Side-chain replacements in a minibinder against dTDP-4-dehydrorhamnose 3,5-epimerase

The starting design was a 67-residue minibinder that lay with its first strand alongside a strand of the target, dTDP-4-dehydrorhamnose 3,5-epimerase. All structures and effects on binding described here were computed, and none was tested experimentally.

Target sequence: MEIQPTALPDVWIIVPQLFGDHRGFFMETYHAKRYAEAGIAATFVQDNHSGSRRGILRGLHYQIRHAQGKLVRAVVGSIFDVVVDLRRSSPTFGRWVGMELSAENHRQLWVPPGFAHGFYVLSDWAEVFYKATDFYAPEWERTLLWNDPALQIAWPIPTGEDPVLSEKDRQGKRLQDADCFE

Starting binder sequence: QRRKTTKAEALRLVKQFSRKAKRLGLRFMVEFVWDGAVYAHIDGEVVDLANPPEEIDRVLREAKRRQ

Binder Phe32 and Trp34 formed backbone hydrogen bonds with target Gly98 and Trp96, respectively. Phe32 also rested against target Phe80 and Trp96, and Trp34 against target Arg95 and Trp96. Binder Glu31 lay against target Thr6 and Val97 and hydrogen-bonded to the backbone of target Ala7, which binder Val33 also touched. Binder Met29 met target Ile13 and Arg107, while binder Arg27, Phe28 and His41 made polar contacts with target Glu2, Arg107 and Gln4, respectively. Each mutant of the binder was built from and compared with the baseline, the best design up to that point.

With p.Val33Ala+p.Trp34Tyr, the binder was predicted to bind far worse. No reliable bound arrangement emerged. Both replacements shrank side chains at the end of the first strand, plausibly leaving less surface against target Ala7, Arg95 and Trp96.

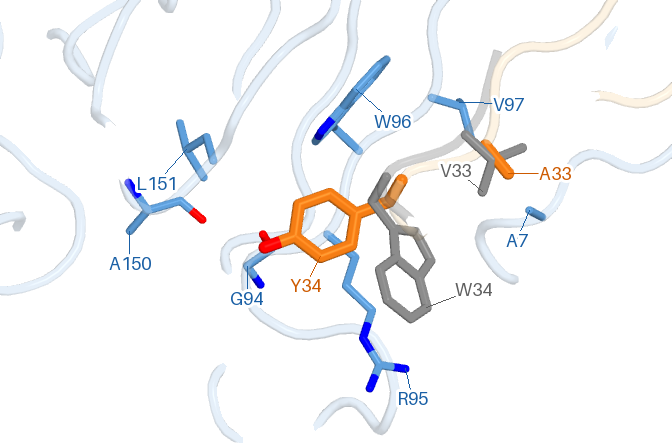
Replacements p.Val33Ala+p.Trp34Tyr overlaid on the baseline pose near target Ala7, Arg95 and Trp96, with old side chains gray, new ones orange and target residues blue. Here and below, any dashes link polar atoms that lie close in one sampled model; the discussion ignores those that don't recur across predictions.

For the p.Glu31Asp+p.Val33Asn+p.Gly44Tyr mutant, the modeled interface was far weaker. The binder could not be placed with confidence. Aspartate may have been too short to reach the backbone of target Ala7, and asparagine put a polar group against that residue's methyl. Tyrosine also added bulk to a loop skirting target Glu2 and Gln4.

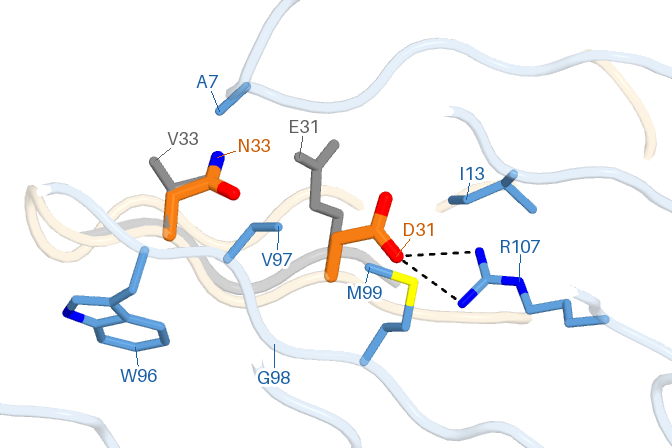
Replacements p.Glu31Asp+p.Val33Asn near target Ala7, Val97 and Gly98.

Carrying p.Thr5Ile+p.Trp34Tyr, the complex appeared less stable than the baseline in the prediction. Binder position 5 made no lasting contact with either side chain. Tyr34 kept the tryptophan's contacts, added one with target Leu8 and hydrogen-bonded to target Arg95. The contacts therefore did not explain the decline, although the broader indole may have covered this surface better.

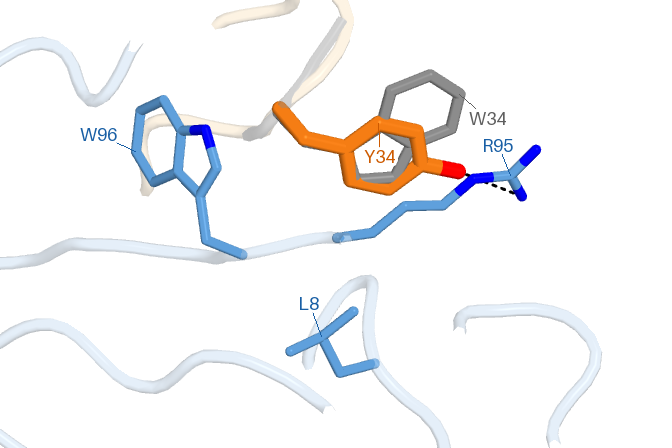
Replacement p.Trp34Tyr beside target Leu8, Arg95 and Trp96.

The computed verdict on p.Arg27Ala+p.Phe28Met+p.Val30Thr was a roughly equivalent binder. The salt bridge to target Glu2 and the backbone hydrogen bond to target Arg107 both vanished, while binder position 30 remained peripheral. Those polar contacts apparently contributed little, as is common for bonds exposed to water.

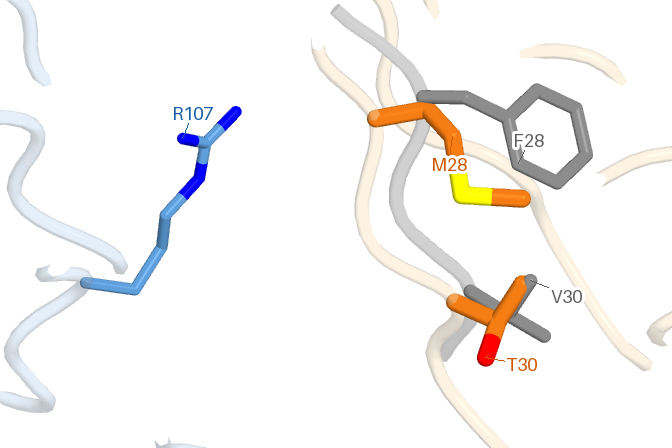
Replacements p.Phe28Met+p.Val30Thr with target Arg107.

After p.Arg27Tyr+p.Glu31Ala+p.Phe32Arg, the binder was expected to hold the target far more loosely than the baseline did. Its position became uncertain. Alanine could not supply the side-chain hydrogen bond of binder Glu31, and arginine brought a charge to the aromatic patch of target Phe80 and Trp96. Either seemed a likelier cause than losing the Arg27 salt bridge.

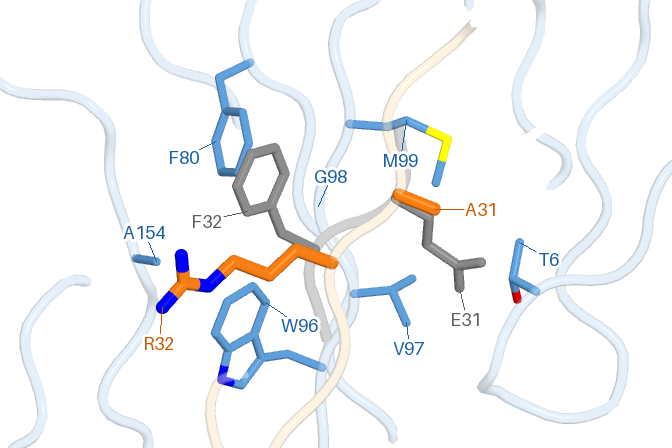
Replacements p.Glu31Ala+p.Phe32Arg overlaid on the baseline pose near target Thr6, Phe80 and Trp96.

As for p.Glu31Asp+p.Val33Phe+p.Asp43Thr, the binder ended up with far worse predicted binding. No dependable complex was obtained. Binder Asp43 had only grazed target Glu2, so suspicion fell on the shortened acid at position 31 and on a phenyl ring that may have crowded target Ala7.

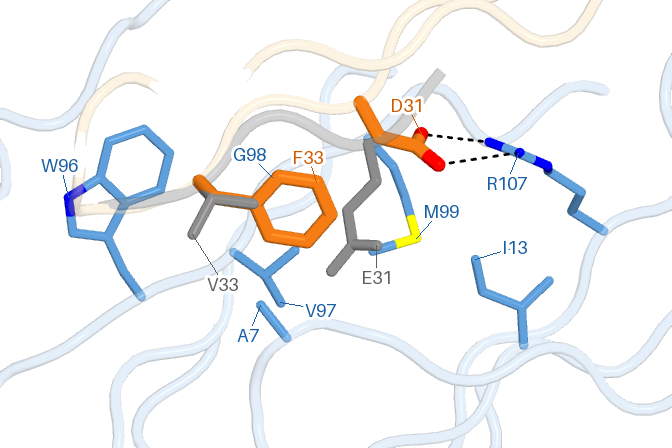
Replacements p.Glu31Asp+p.Val33Phe near target Ala7, Trp96 and Val97.

For the p.Arg27Val+p.Glu31Arg mutant, the interface was computed to bind far worse. The bound geometry was unresolved. Since binder Arg27 had already been removed without evident cost, the more probable cause was position 31, where a hydrogen-bond acceptor facing the target backbone became a long, positively charged donor.

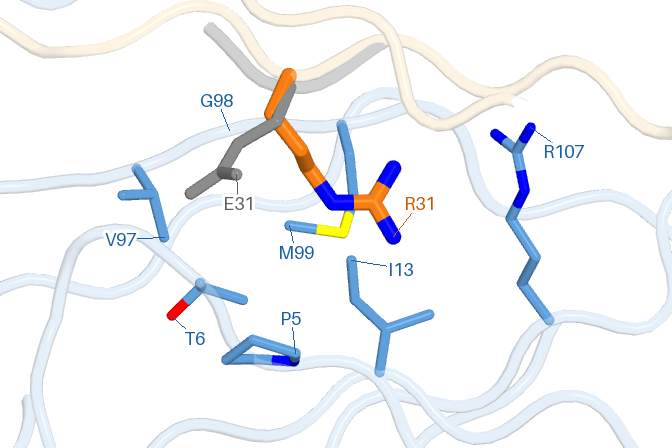
Replacement p.Glu31Arg overlaid on the baseline pose near target Thr6, Val97 and Arg107.

Carrying p.Phe28Tyr+p.Val30Ile+p.Glu31Ala, the modeled complex appeared far less stable than the baseline. It had no trustworthy arrangement. The first two replacements were conservative and fell at binder positions that had tolerated change. This again suggested that Glu31 mattered, as alanine offered little to target Thr6, Ala7 or Val97.

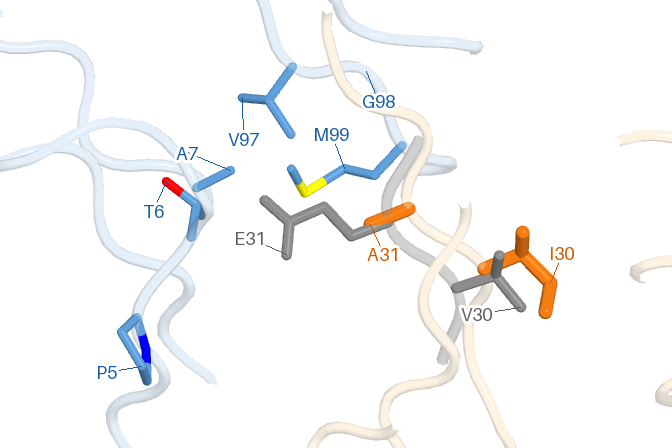
Replacements p.Val30Ile+p.Glu31Ala near target Thr6, Ala7 and Val97.

The p.Met29Tyr+p.Val33Thr mutant was judged a greatly impaired binder in the prediction. Tyr29 kept the methionine's contacts with target Ile13 and Arg107 and gained a hydrogen bond to target Gln4, whereas Thr33 only brushed target Ala7. A hydroxyl may have suited that nonpolar contact poorly, or the rigid tyrosine may have fitted awkwardly; the two could not be separated.

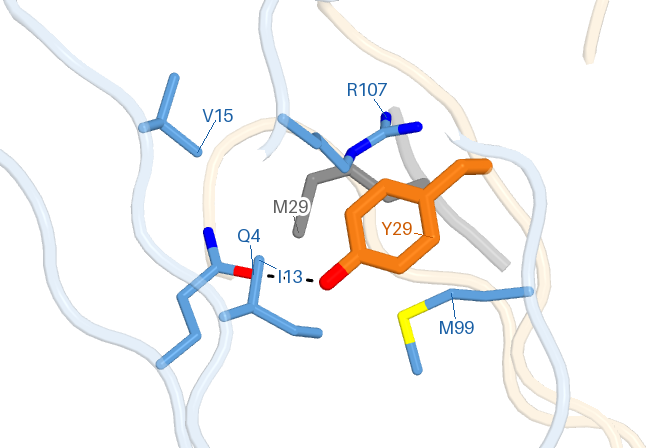
Replacement p.Met29Tyr beside target Gln4, Ile13 and Arg107.

After p.Glu31Asp+p.Phe32Leu+p.Trp34Phe, the binder's predicted hold on the target was far looser. No convincing placement was found. All three replacements kept their general chemistry but lost size, suggesting that reach and shape mattered along the strand facing target Val97, Phe80 and Trp96.

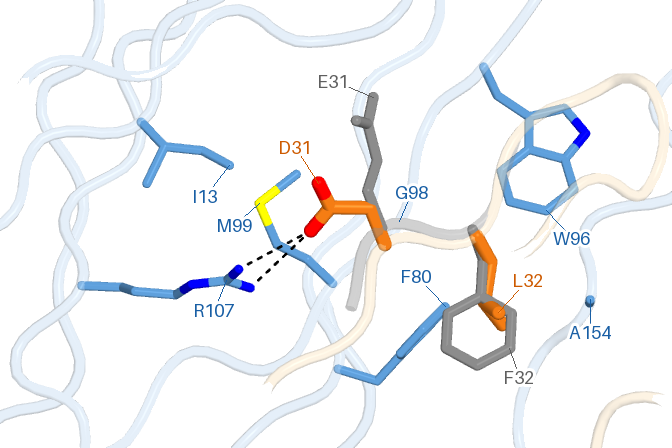
Replacements p.Glu31Asp+p.Phe32Leu near target Phe80, Trp96 and Gly98.

With p.Glu31Phe+p.Phe32Leu+p.Asp43Thr, the binder ended up binding far worse in the model. Its location was again uncertain. Phenylalanine at position 31 could not hydrogen-bond to target Ala7 through its side chain, and leucine at 32 lacked a flat ring to set against the target's aromatic residues.

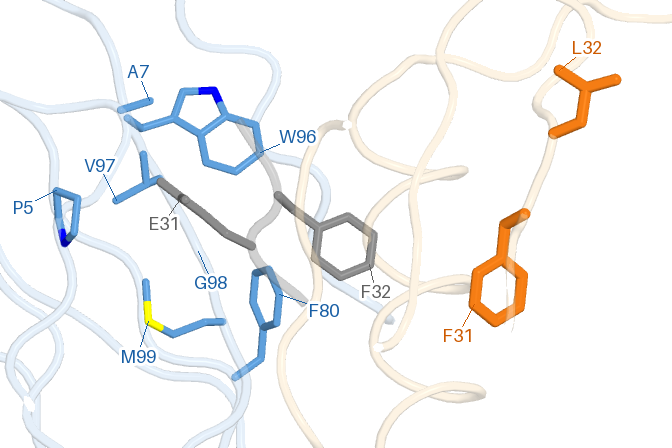
Replacements p.Glu31Phe+p.Phe32Leu overlaid on the baseline pose near target Ala7, Phe80 and Trp96.

For the p.Lys7Pro+p.Lys20Thr+p.Val30Leu mutant, the interface was predicted to bind far better, and it became the baseline. Binder Lys7 had made no persistent contact, but Pro7 lightly touched the target loop from Ala154 to Ile157. Nearby, binder Lys4 gained a hydrogen bond to target Gln152, and binder Thr5 and Ala10 settled against target Ala154, although the Arg27 salt bridge was lost. Binder Thr20 stayed off the interface and Leu30 at its margin. Proline, which suits the start of a helix, may have positioned this segment against the loop, but its effect was not isolated.

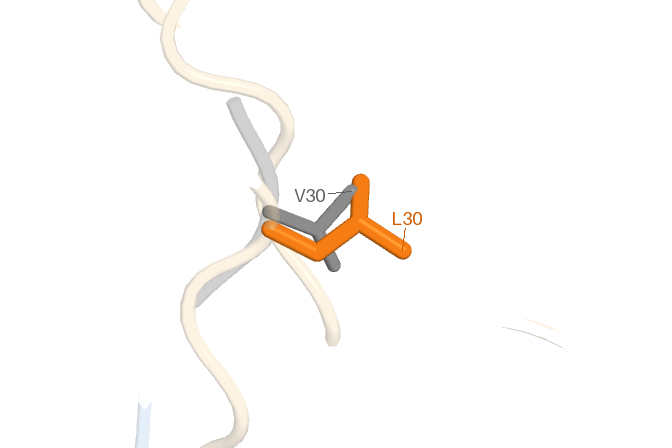
Replacement p.Val30Leu, with no target residue close enough to be drawn.

Carrying p.Pro7Gln+p.Phe32Tyr, the complex was computed to be far less stable than the new baseline. Gln7 lost touch with the target, and the contacts just gained by binder Lys4, Thr5 and Ala10 disappeared, consistent with an organizing role for proline. Tyr32 kept the backbone bond and its contacts with target Phe80 and Trp96, but lay less closely against target Gly98, so its hydroxyl may also have been costly.

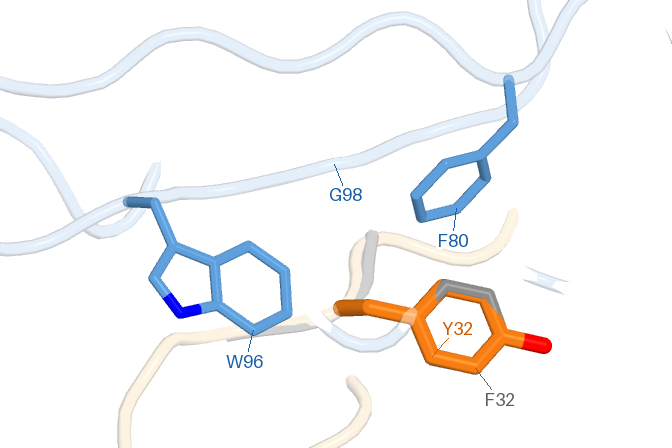
Replacement p.Phe32Tyr beside target Phe80, Trp96 and Gly98.

The predicted verdict on p.Val14Ile+p.Ser18Met+p.Glu31Lys was a greatly impaired binder. No credible binding mode remained. The first two replacements enlarged helix residues that had only skimmed target Glu100, while lysine reversed the charge at position 31 and removed the acceptor for the backbone of target Ala7.

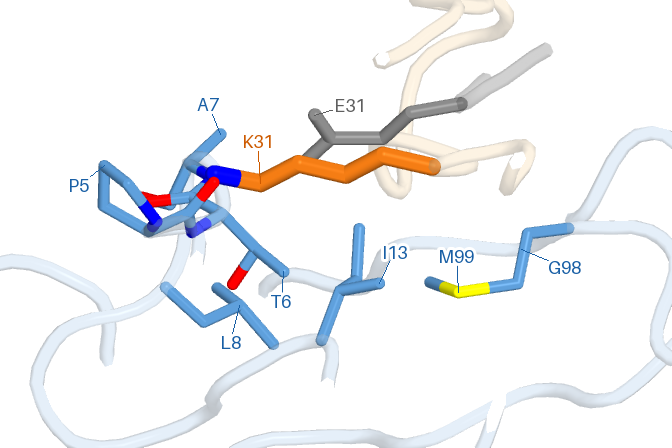
Replacement p.Glu31Lys overlaid on the baseline pose near target Thr6, Ala7 and Ile13.

After p.Met29Val+p.Pro53Glu, the binder was expected to hold the target more tightly, and both replacements were carried forward. Val29 gave up the contact with target Ile13 but kept those with target Met99 and Arg107, and binder Val14 now met target Phe80. Binder position 53 remained away from the target. Valine, being compact and strand-favoring, may have let the binder seat better, although Glu53 could have helped through the fold.

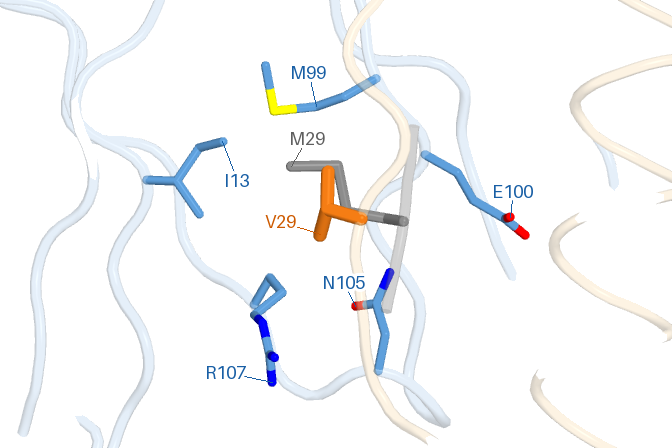
Replacement p.Met29Val near target Ile13, Met99 and Arg107.

As for p.Lys4His+p.Pro7Val+p.His41Phe, predicted binding ended up far worse. The model gave no secure placement. The replacements put at risk the hydrogen bonds from binder Lys4 to target Gln152 and from binder His41 to target Gln4, and also removed the proline's constraint on the helix. Any of these could have contributed.

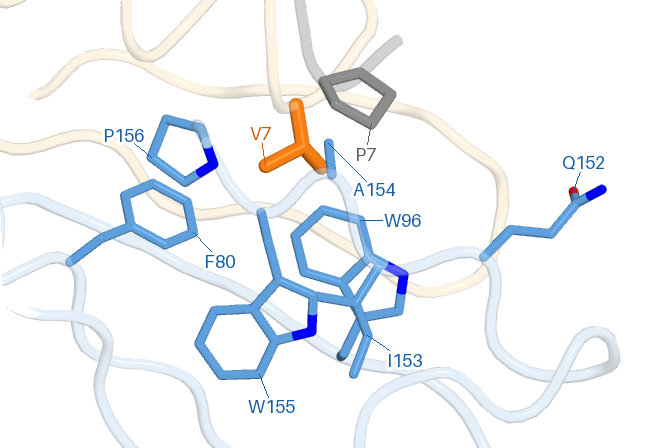
Replacement p.Pro7Val overlaid on the baseline pose near target Gln152, Ala154 and Pro156.

For the p.Arg27Pro+p.Phe28Ala+p.Phe32Tyr mutant, the modeled interface bound far worse. The complex was poorly defined. In this baseline, binder Arg27 lay along target Glu104 to His106 and made a backbone hydrogen bond to target Arg107, an arrangement that proline might have distorted. Binder Phe28 had been marginal, while Tyr32 again brought a hydroxyl to the aromatic patch.

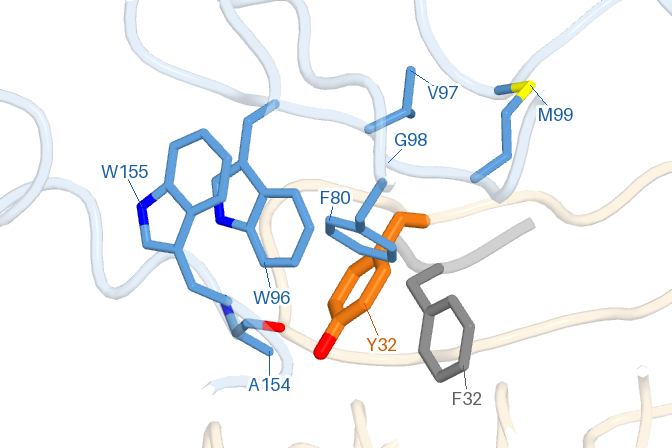
Replacement p.Phe32Tyr overlaid on the baseline pose near target Phe80, Trp96 and Gly98.

The best design overall thus carried p.Lys7Pro+p.Lys20Thr+p.Met29Val+p.Val30Leu+p.Pro53Glu. It had a confidently modeled interface and was predicted to bind far better than the starting design.

Final binder sequence: QRRKTTPAEALRLVKQFSRTAKRLGLRFVLEFVWDGAVYAHIDGEVVDLANPEEEIDRVLREAKRRQ

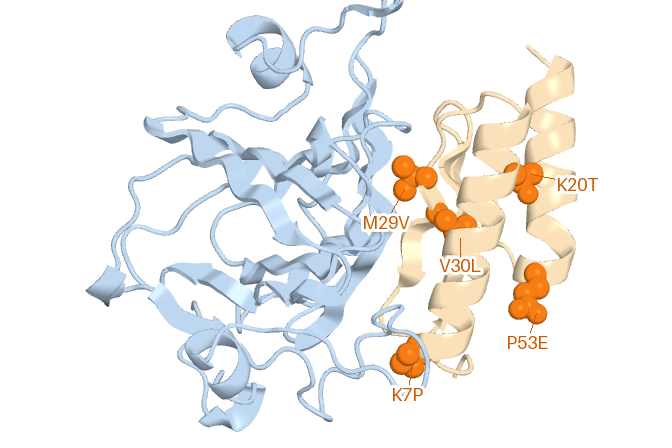
The whole final complex, with the target pale blue, the binder pale orange and side chains differing from the start shown as orange spheres.

The predictions favored a binder strand paired with target Trp96 and Gly98, bearing glutamate at position 31 to reach the backbone of target Ala7, phenylalanine at 32 against target Phe80 and Trp96, valine at 33 against target Ala7, and tryptophan at 34 over target Arg95 and Trp96. They also favored a compact nonpolar residue at binder position 29, and a helix with proline at 7 that brought binder Ala10, Leu11 and Val14 against target Ala154, Pro156, Pro158 and Phe80. Binder Lys4 and His41 supplied flanking hydrogen bonds, whereas the salt bridge to target Glu2 appeared dispensable. Shortening, neutralizing or reversing the charge of Glu31, adding polarity at 32 or 33, shrinking the aromatic residues at 32 and 34, and removing Pro7 were all disfavored, although each was tried only alongside other replacements.